The starting design was a 74-residue minibinder that laid its β-strands across a DUF58 domain-containing protein from Pseudomonadota.

Target sequence: MSPFDLPPDLRTRLRRLSLAPRAAAVLVGDGAHASRNRGGAMEFAQYRAYERGDDLRRIDWKLYSRSDKFFVRDAERESPVAIWIVLDASASMAQADLARPTWTRFDAARRLTAALIEIALLQGDRFGLVVAQDKGPLVLAPSGDKRQRDRIRLEISPLKPGGAPHWDRDLKTLGERIAPGDLVIFITDGFDEACVAAAERLAASGRDVSFVQLLTGDERDFPFDSSLRFRDPENRAELAGDGRSLRADFLKRFGEARAALRARLEGRGVRFAEHFSDQDPDAPIQALARAAAVR

Starting binder sequence: MSDVIRVRDRDGELAPFVRAAEIELIPDPDKRRAPVLAMSPTAARLIIVNGYASDEELRETVRQRLGSEFEVVD

Modelled complex:
């Protein structure tokens, strides 16, 4: 199954989801509903507050009736914010569950990318891509049409995860291309400290950063029973007890690491969601959409 | 050949990865070794390798997936 094949049931669920930068929600003042009115954000970007001396004929009376403030049309802002997807292609993304060796973390990452693109297309948003690679990033600047979707699919379809991206160096270049207020969505396992630090730095510089930690089902559940034997390497005997003792310790420590990463990123203003490679991508997108709501 | 891949974390603490080698291979004449689970609760990592030609390839695969925060030692 191709990562880009989105079943009809999933596509139906995706039509109910939306993503918007916090900046758009603040300007409209419509918290939970701001992300559903992308056209409103574009229209508002064309306006500025009325100033004494402006031509009264240029006042938008429809906007006044809804906002109780005077606005005039202004061409200073040309386009809405963009959605940037940062796709991790490092070596750790090659992992797959034992039971599903042909479906990797990177395959699930590409499927989440496809799902985000479908939502961006439905909203009329521009979307771009950065693939973080050892040899340097693949960058596709934001565009809002179906050709961009096809272009992204063509570029990432043959990719295989490997190596270690130079997150510090490459993200400096990326930060120059991402406008303040743009939405940036990291899709990564989060195991590389440099990656996490790069997300924090972008958030500190005024970009609206979301971080999806993508984990495998085996990392979540450690579903290995007594049919697997773990040997003490020093004496080559089977360890006393089975994988159950190892499971409890692993799940505790891995759970602590997961919670620490979430707390760290949320403490820096980064929206956070977990995604699991054995599950459909709509849940993490829904979590990100809820985190975007202004109170 | 050791059934343990030894790694050192950022703090210099040794975190051995315990190898499990009891999973029968899916019939594939190009892959002759059982899948390997390498896990360390101390490092909070689980690595699963589903194909390798040699122990050297396996160690390199684990090294690449661990990244710069860990050092494979042997």
């Amino acid at each position: 199954m191709s990562p880009f094949d989105l079943p009809p049931d999933l596509r139906t669920r995706l039509r109910r989801l939306s993503l918007a930068p916090r900046a758009a929600a603040v300007l409209v003042g419509d918290g939970a509903h701001a992300s559903r009115n992308r056209g409103g954000a574009m229209e508002f970007a064309q306006y500025r507050a009325y100033e004494r001396g402006d031509d009264l004929r240029r006042i938008d009376w429809k906007l006044y009736s809804r906002s109780d403030k005077f606005f005039v049309r202004d061409a200073e802002r040309e386009s809405p914010v963009a959605i940037w997807i940062v796709l991790d292609a490092s070596a750790s993304m090659a992992q797959a569950d034992l039971a599903r060796p042909t479906w990797t973390r990177f395959d699930a990452a590409r499927r989440l990318t496809a799902a985000l693109i479908e939502i961006a297309l439905l909203q009329g948003d521009r979307f771009g891509l950065v693939v973080a690679q050892d040899k340097g990033p693949l960058v596709l600047a934001p565009s809002g049409d179906k050709r961009q979707r096809d272009r992204i699919r063509l570029e990432i379809s043959p990719l295989k995860p490997g190596g270690a991206p130079h997150w510090d160096r490459d993200l400096k270049t990326l930060g120059e291309r991402i406008a303040p207020g743009d939405l940036v969505i990291f899709i990564t396992d989060g195991f590389d400290e440099a990656c996490v630090a790069a997300a924090e730095r972008l958030a500190a510089s005024g970009r609206d950063v979301s971080f999806v930690q993508l984990l495998t089902g085996d990392e979540r559940d450690f579903p290995f029973d007594s049919s697997l034997r773990f040997r003490d390497p020093e004496n080559r005997a089977e360890l006393a007890g089975d994988g159950r003792s190892l499971r409890a310790d692993f799940l505790k420590r891995f759970g602590e690491a997961r919670a620490a990463l979430r707390a760290r990123l949320e403490g820096r203003g980064v929206r956070f969601a977990e995604h699991f490679s054995d599950q459909d991508p709509d849940a993490p997108i829904q979590a990100l959409a809820r985190a975007a709501a202004v109170r | 050949m050791s059934d343990v891949i030894r790694v050192r974390d950022r703090d210099g603490e040794l975190a051995p990865f315990v190898r499990a080698a009891e999973i029968e291979l899916i019939p594939d004449p190009d892959k002759r070794r059982a899948p390997v689970l390498a896990m360390s609760p101390t490092a909070a990592r689980l690595i699963i390798v589903n194909g390798y030609a040699s122990d050297e390839e396996l160690r390199e695969t684990v090294r690449q997936r661990l990244g710069s925060e860990f050092e494979v030692v042997d």

All structures here were modelled, and each effect on binding was a computational judgment of the interface rather than a measurement.

On binder strand 2, V18 and A20 rested against target F230, and I23 against L228. Strands 3 and 4 set L37, M39 and L46 into a hydrophobic target surface that included F222, F224 and F250, while L46 and I48 made backbone hydrogen bonds to target Q95. The binder's helix reached target S92 through R65. Throughout, residues numbered above 74 belong to the target.

## Candidate 1: A21N

Binder A21, on strand 2, only grazed target R229 and R231. Changing it to asparagine left predicted binding about the same. The new amide merely brushed R229 and F230, apparently finding no hydrogen-bond partner, and the starting design remained the current lead.

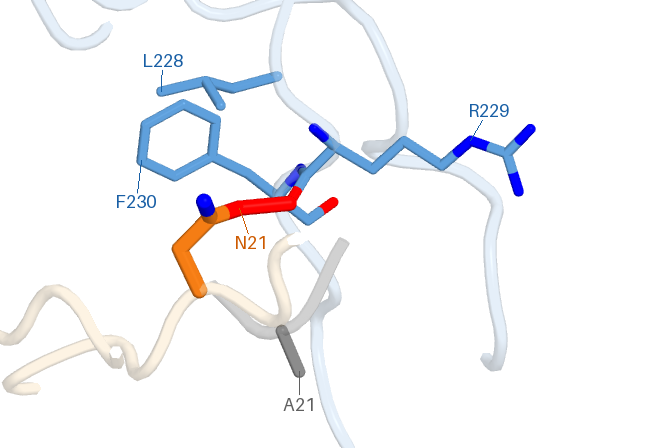
A21N near target L228, R229 and F230, with the old binder overlaid on the new pose; the old side chain is gray, the new one orange and target residues blue. The close-ups each come from a single predicted structure, whose polar contacts are dashed; some don't hold up in repeat predictions, and the text doesn't count them.

## Candidate 2: M39I

On strand 3, M39 lay against target F222, F230, L246 and F250. The calculation was indifferent to isoleucine here, and the change was not kept. I39 lost F250 but held the other contacts, suggesting that a shorter hydrophobic side chain could do much the same job.

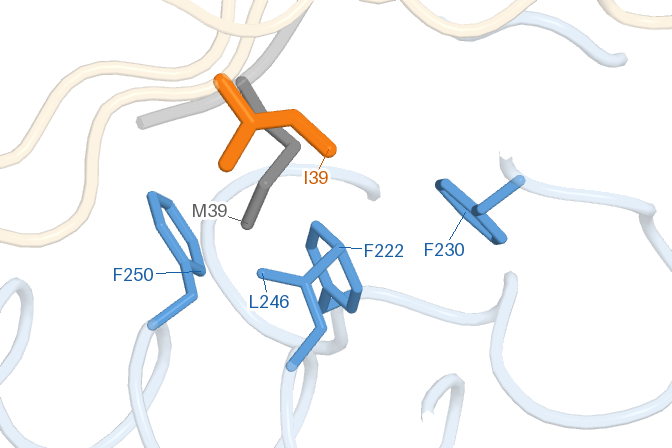
M39I among target F222, F230, L246 and F250.

## Candidate 3: I23F

Binder I23, on strand 2, leaned on target L228. Phenylalanine in its place was predicted to boost binding, and this design became the current lead.

The ring still met L228, but the whole binder shifted. Binder P35 and L37 left target L98 and gained F230 and F222, respectively, while binder R33 took up L98. The benefit probably came from this reseating of strand 3, a reminder that a larger side chain can alter contacts well beyond its own.

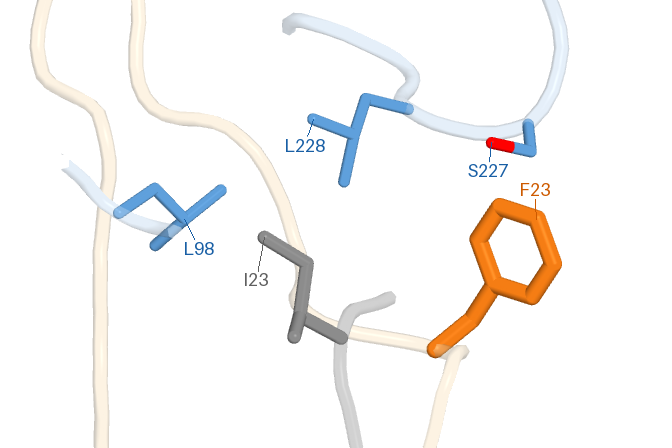
I23F with target L98, S227 and L228.

## Candidate 4: E24R

This change reversed the charge of E24, a strand 2 residue with no lasting hold on the target. It was disfavored by the calculation and set aside. Arginine found no partner either. Elsewhere, binder S40 lost a backbone hydrogen bond to target R253 and binder P35 regained L98, but no direct contact explained the result.

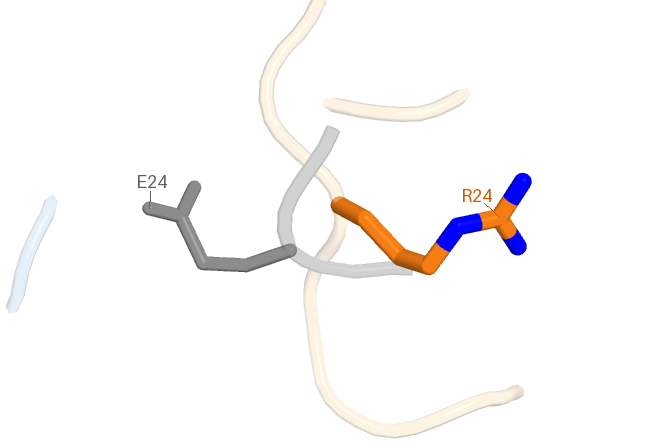
E24R, with the old binder overlaid on the new pose and no target residue close enough to draw.

## Candidate 5: M1I, P16N, L37I, L46V

Loop residues M1 and P16 skimmed target R236 and D232, respectively. L37 on strand 3 contacted target F222, F230, L246 and F250, while L46 on strand 4 met D218, F222, F224 and F250 and hydrogen-bonded through its backbone to Q95. The four changes together were predicted to diminish binding sharply and were dropped.

In a shifted pose, I37 kept only F222 and F250. V46 lost the Q95 bond and lay against F191, E219, F250 and F254, while I1 and N16 made little or no contact. Replacing two central leucines with β-branched residues plausibly spoiled the fit, although neither change was tested alone.

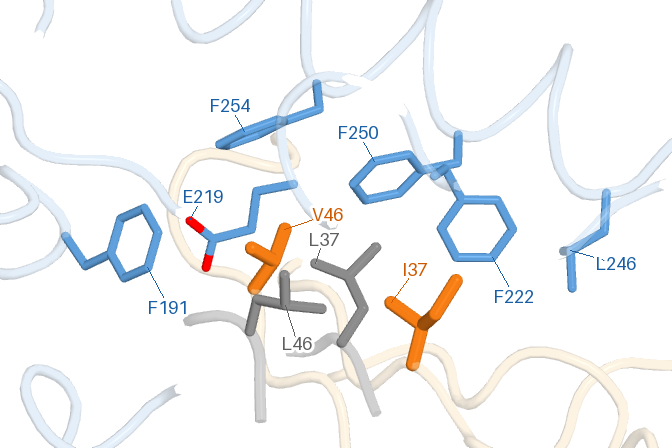
L46V and L37I with target F191, E219, F222, L246, F250 and F254, the old binder overlaid on the new pose.

## Candidate 6: R6Y, P16Y, P41Y, S68V

All four positions lay in binder loops. R6 formed a salt bridge with target E234, and P16 and P41 lightly touched D232 and R253, respectively. S68 hydrogen-bonded to the backbones of target F191 and E193. The calculation strongly disfavored the combination, so the current lead stood.

The tyrosines made new contacts: Y6 with target R231 to P233 and R236, Y16 with F230, P233 and L239, and Y41 with R253. However, the salt bridge vanished, V68 disengaged, and the pose shifted, separating binder L37 from target F222. Added bulk in the loops apparently could not repay those losses.

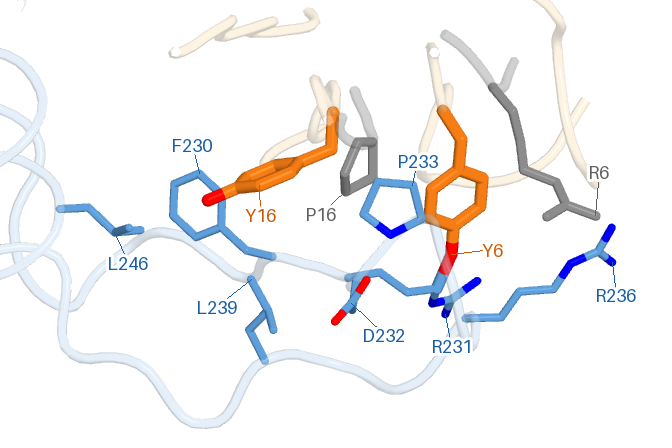
P16Y and R6Y near target F230 to P233, R236 and L239, the old binder overlaid on the new pose.

## Candidate 7: A20V, E24R, P35I, R65Y

In the current lead, A20 and E24 on strand 2 had no stable target partners. P35 on strand 3 touched target F230, and R65 on the helix lay over A91, S92 and A94. This set was favored by the calculation, and all four changes were carried forward.

V20 touched target P233 and formed a backbone-to-backbone hydrogen bond with R231. I35 spanned target L98, F224 and F230, and Y65 covered A91, S92 and Q95. Valine and isoleucine suit β-strands, whereas proline lacks a backbone NH, so better strand geometry and fuller hydrophobic contact may both have helped. R24 still had no partner and, having been disfavored alone, may simply have been a passenger.

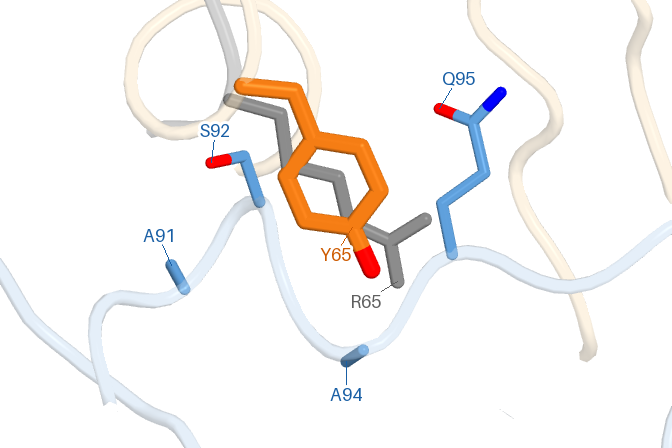
R65Y beside target A91, S92, A94 and Q95.

## Candidate 8: F17L

The ring of F17, on strand 2, sat against target L246. Leucine made no appreciable difference to predicted binding and was not adopted. It only grazed A240 and L246, and binder R19 and V20 lost polar bonds to the target. New hydrophobic contacts, from binder I35 to L228 and L37 to F230, may have compensated.

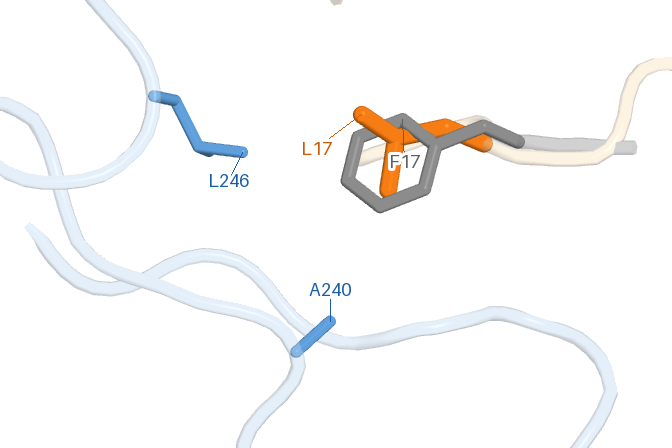
F17L near target A240 and L246.

## Candidate 9: I26V

Binder I26 occupied a loop and did not engage the target. Trimming it to valine was neutral in the calculation, and isoleucine stayed. Valine was equally uninvolved, which probably explained why the missing carbon mattered so little.

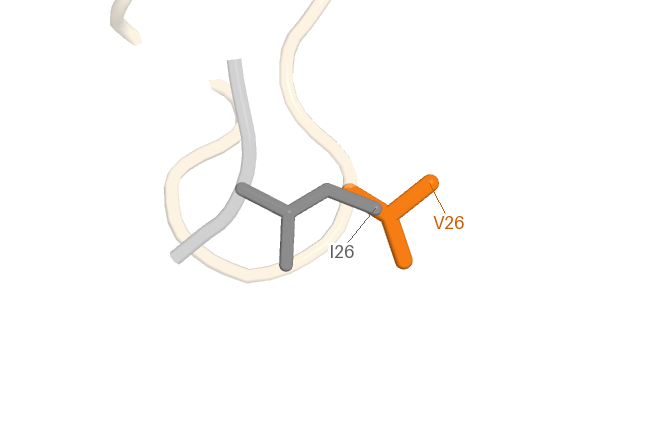
I26V, with no target residue near enough to show.

## Candidate 10: S2T, I47V, N50E, E69D

In the binder's loops, S2 hydrogen-bonded to target R231 and E69 had no regular partner. On strand 4, I47 brushed target Q95 and N50 brushed P101. The four changes were predicted to boost binding, and all passed into the current lead.

Their own contacts offered little explanation: T2 lost the hydrogen bond, V47 and E50 remained marginal, and D69 stayed unengaged. Elsewhere, binder R45 gained a salt bridge with target E219. That pairing may have supplied the benefit, but it could not be traced to any single change.

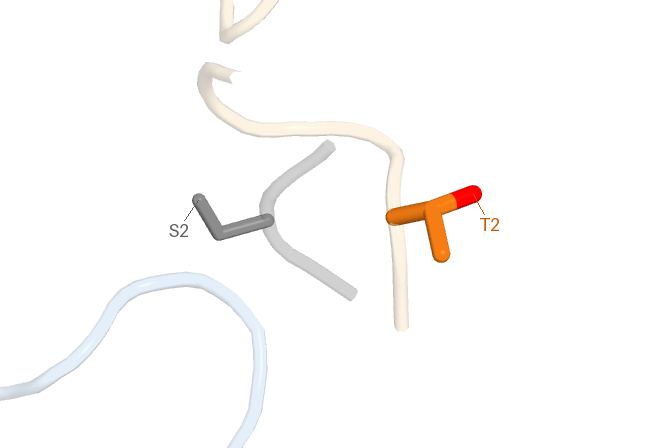
S2T, with the old binder overlaid on the new pose and no target residue within drawing range.

## Candidate 11: R45F

On strand 4, R45 lay against target F191 and paired with E219, though it also sat near the like charge of R105. Phenylalanine was predicted to diminish binding and was not retained. It preserved the F191 contact while removing both charge interactions, suggesting that the salt bridge was worth more than relief from the repulsion.

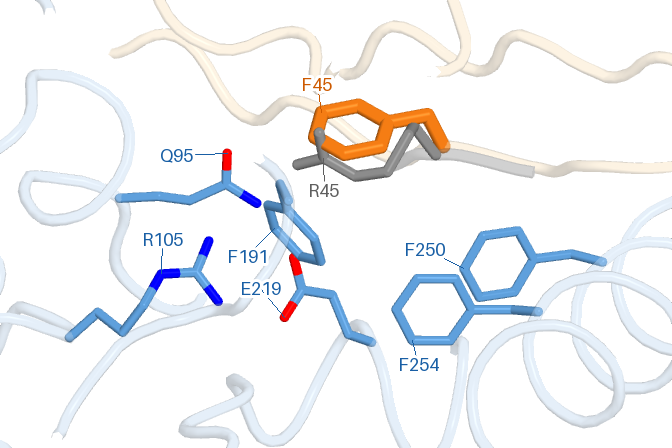
R45F with target Q95, R105, F191, E219, F250 and F254.

## Candidate 12: I35F

Binder I35 bridged target L98, F224 and F230 from strand 3. The calculation disfavored enlarging it to phenylalanine, leaving the current lead in place. The ring kept L98 and F224 but traded F230 for L228, while binder V20 lost P233 and L46 lost E219. The site seemed to accommodate a branched aliphatic side chain better than a broad ring.

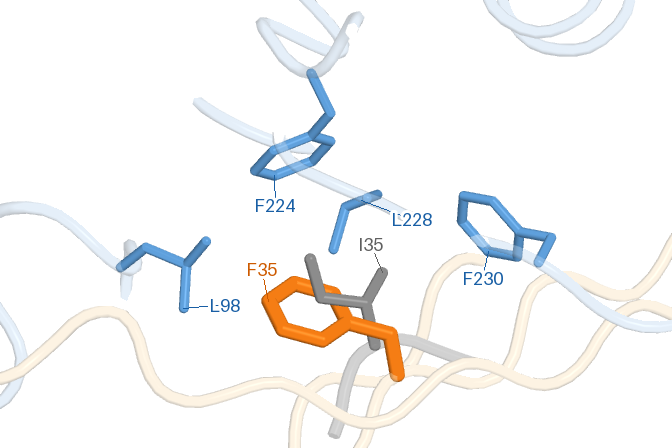
I35F among target L98, F224, L228 and F230.

## Candidate 13: F23L, L37T, P41L, Q64L

F23 on strand 2 contacted target L228, and L37 on strand 3 nestled among F222, L246 and F250. Loop residue P41 made a backbone hydrogen bond to target R253, and Q64 on the helix touched A91. This candidate was heavily disfavored by the calculation and discarded.

The binder could no longer be placed reliably, so its new contacts could not be read. A small, polar threonine at the hydrophobic position 37 was a reasonable suspect, as was loss of the ring at 23, but their effects could not be separated.

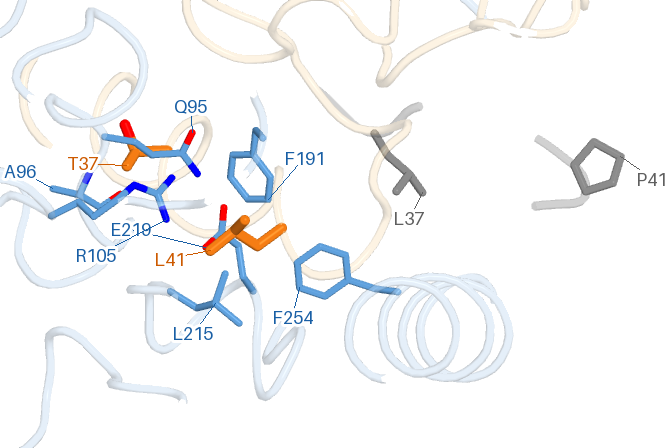
L37T and P41L, with the variant overlaid on the earlier pose and target residues including Q95, F191, E219 and F254.

## Candidate 14: T42I

Loop residue T42 had no persistent contact with the target. Isoleucine there was predicted to diminish binding, so threonine remained. I42 was also unengaged, yet contacts changed along strand 2, where binder F17 lost target L246 and V18 moved from P233 to F230 and R231. The cost may have been indirect, as nothing local accounted for it.

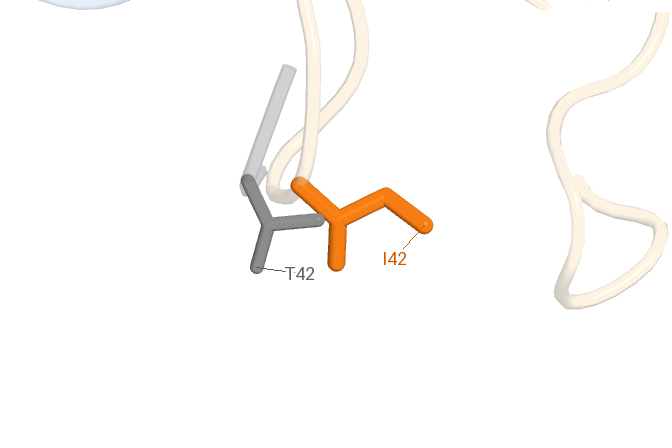
T42I, with no target residue close enough to appear.

## Candidate 15: I5L, V20N, R33D, A43V

V20 on strand 2 touched target P233 and bonded to the backbone of R231. R33 on strand 3 lay along target L98 and hydrogen-bonded to its backbone. I5 in a loop and A43 on strand 4 only skimmed P233 and R253, respectively. The calculation disfavored these changes, and none was kept.

N20 lost the backbone bond and D33 let go of L98, while L5 and V43 made little or no contact. Asparagine is a poorer strand former than valine, and aspartate lacks arginine's reach and hydrogen-bond donors, so either could have contributed.

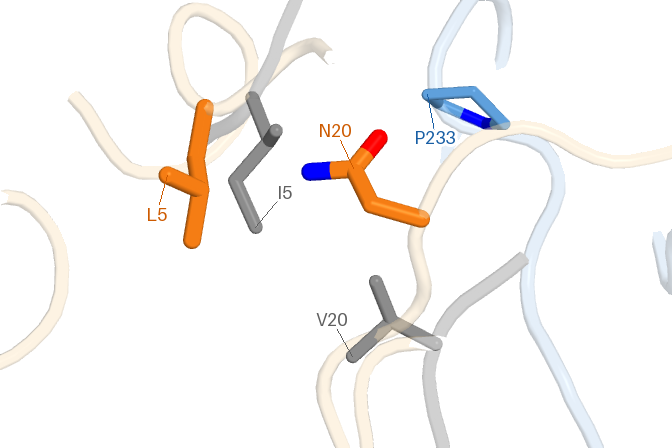
V20N and I5L near target P233, the old binder overlaid on the new pose.

## Candidate 16: R19L, R33F, I35D, Q64N

R19 on strand 2 formed a salt bridge with target D232, hydrogen-bonded to the A240 backbone and touched F230 and L246. On strand 3, R33 held target L98, and I35 met L98, F224 and F230. Q64 on the helix touched A91. Together the changes were predicted to diminish binding greatly, and they were rejected.

L19 touched only target L239, F33 disengaged, and D35 merely grazed L228, although N64 kept A91. Placing a carboxylate at a hydrophobic site while removing the arginines' polar bonds was the likely cause, with each change's share unresolved.

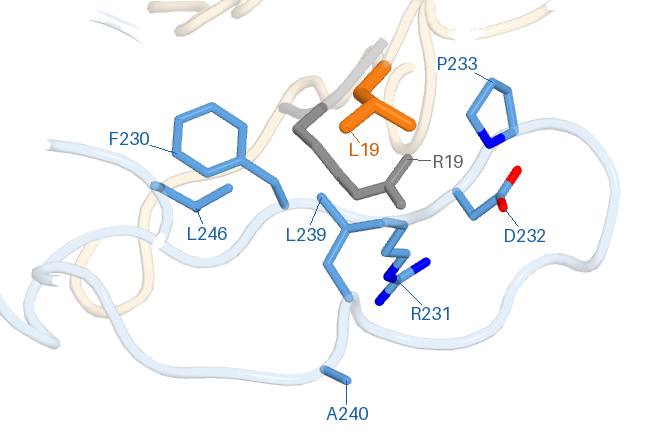
R19L with target F230 to P233, L239, A240 and L246.

## The final design and what the target wants

Candidate 10 was the best design overall, strongly favored over the start and with a confidently predicted interface. It combined I23F from candidate 3, A20V, E24R, P35I and R65Y from candidate 7, and its own S2T, I47V, N50E and E69D.

Final binder sequence: MTDVIRVRDRDGELAPFVRVAEFRLIPDPDKRRAIVLAMSPTAARLVIVEGYASDEELRETVRQYLGSDFEVVD

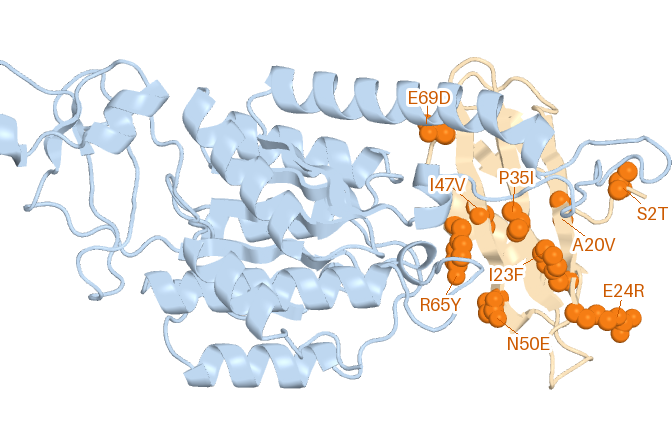
The whole final complex, with the target pale blue, the binder pale orange and side chains that differ from the start as orange spheres.

The predictions favored hydrophobic binder strands covering target L98, F222, F224, L228, F230, L246 and F250. Single changes supported phenylalanine over isoleucine at binder position 23 and the reverse at 35, while 39 accepted methionine or isoleucine. Leucines at 37 and 46 sat at the center of this surface, though they were changed only in groups.

Around that center, the calculation favored R45 paired with target E219. Grouped changes also pointed to arginines at 19 and 33 reaching target D232 and L98, valine at 20 beside R231, tyrosine at 65 over A91 and S92, and serine at 68 bonding to F191 and E193.

The predictions argued against sets that put polar or charged residues at 35 or 37, β-branched residues at 37 and 46, or several tyrosines in the loops. They also favored caution away from the interface, since E24R and T42I were each disfavored alone without any stable contact with the target.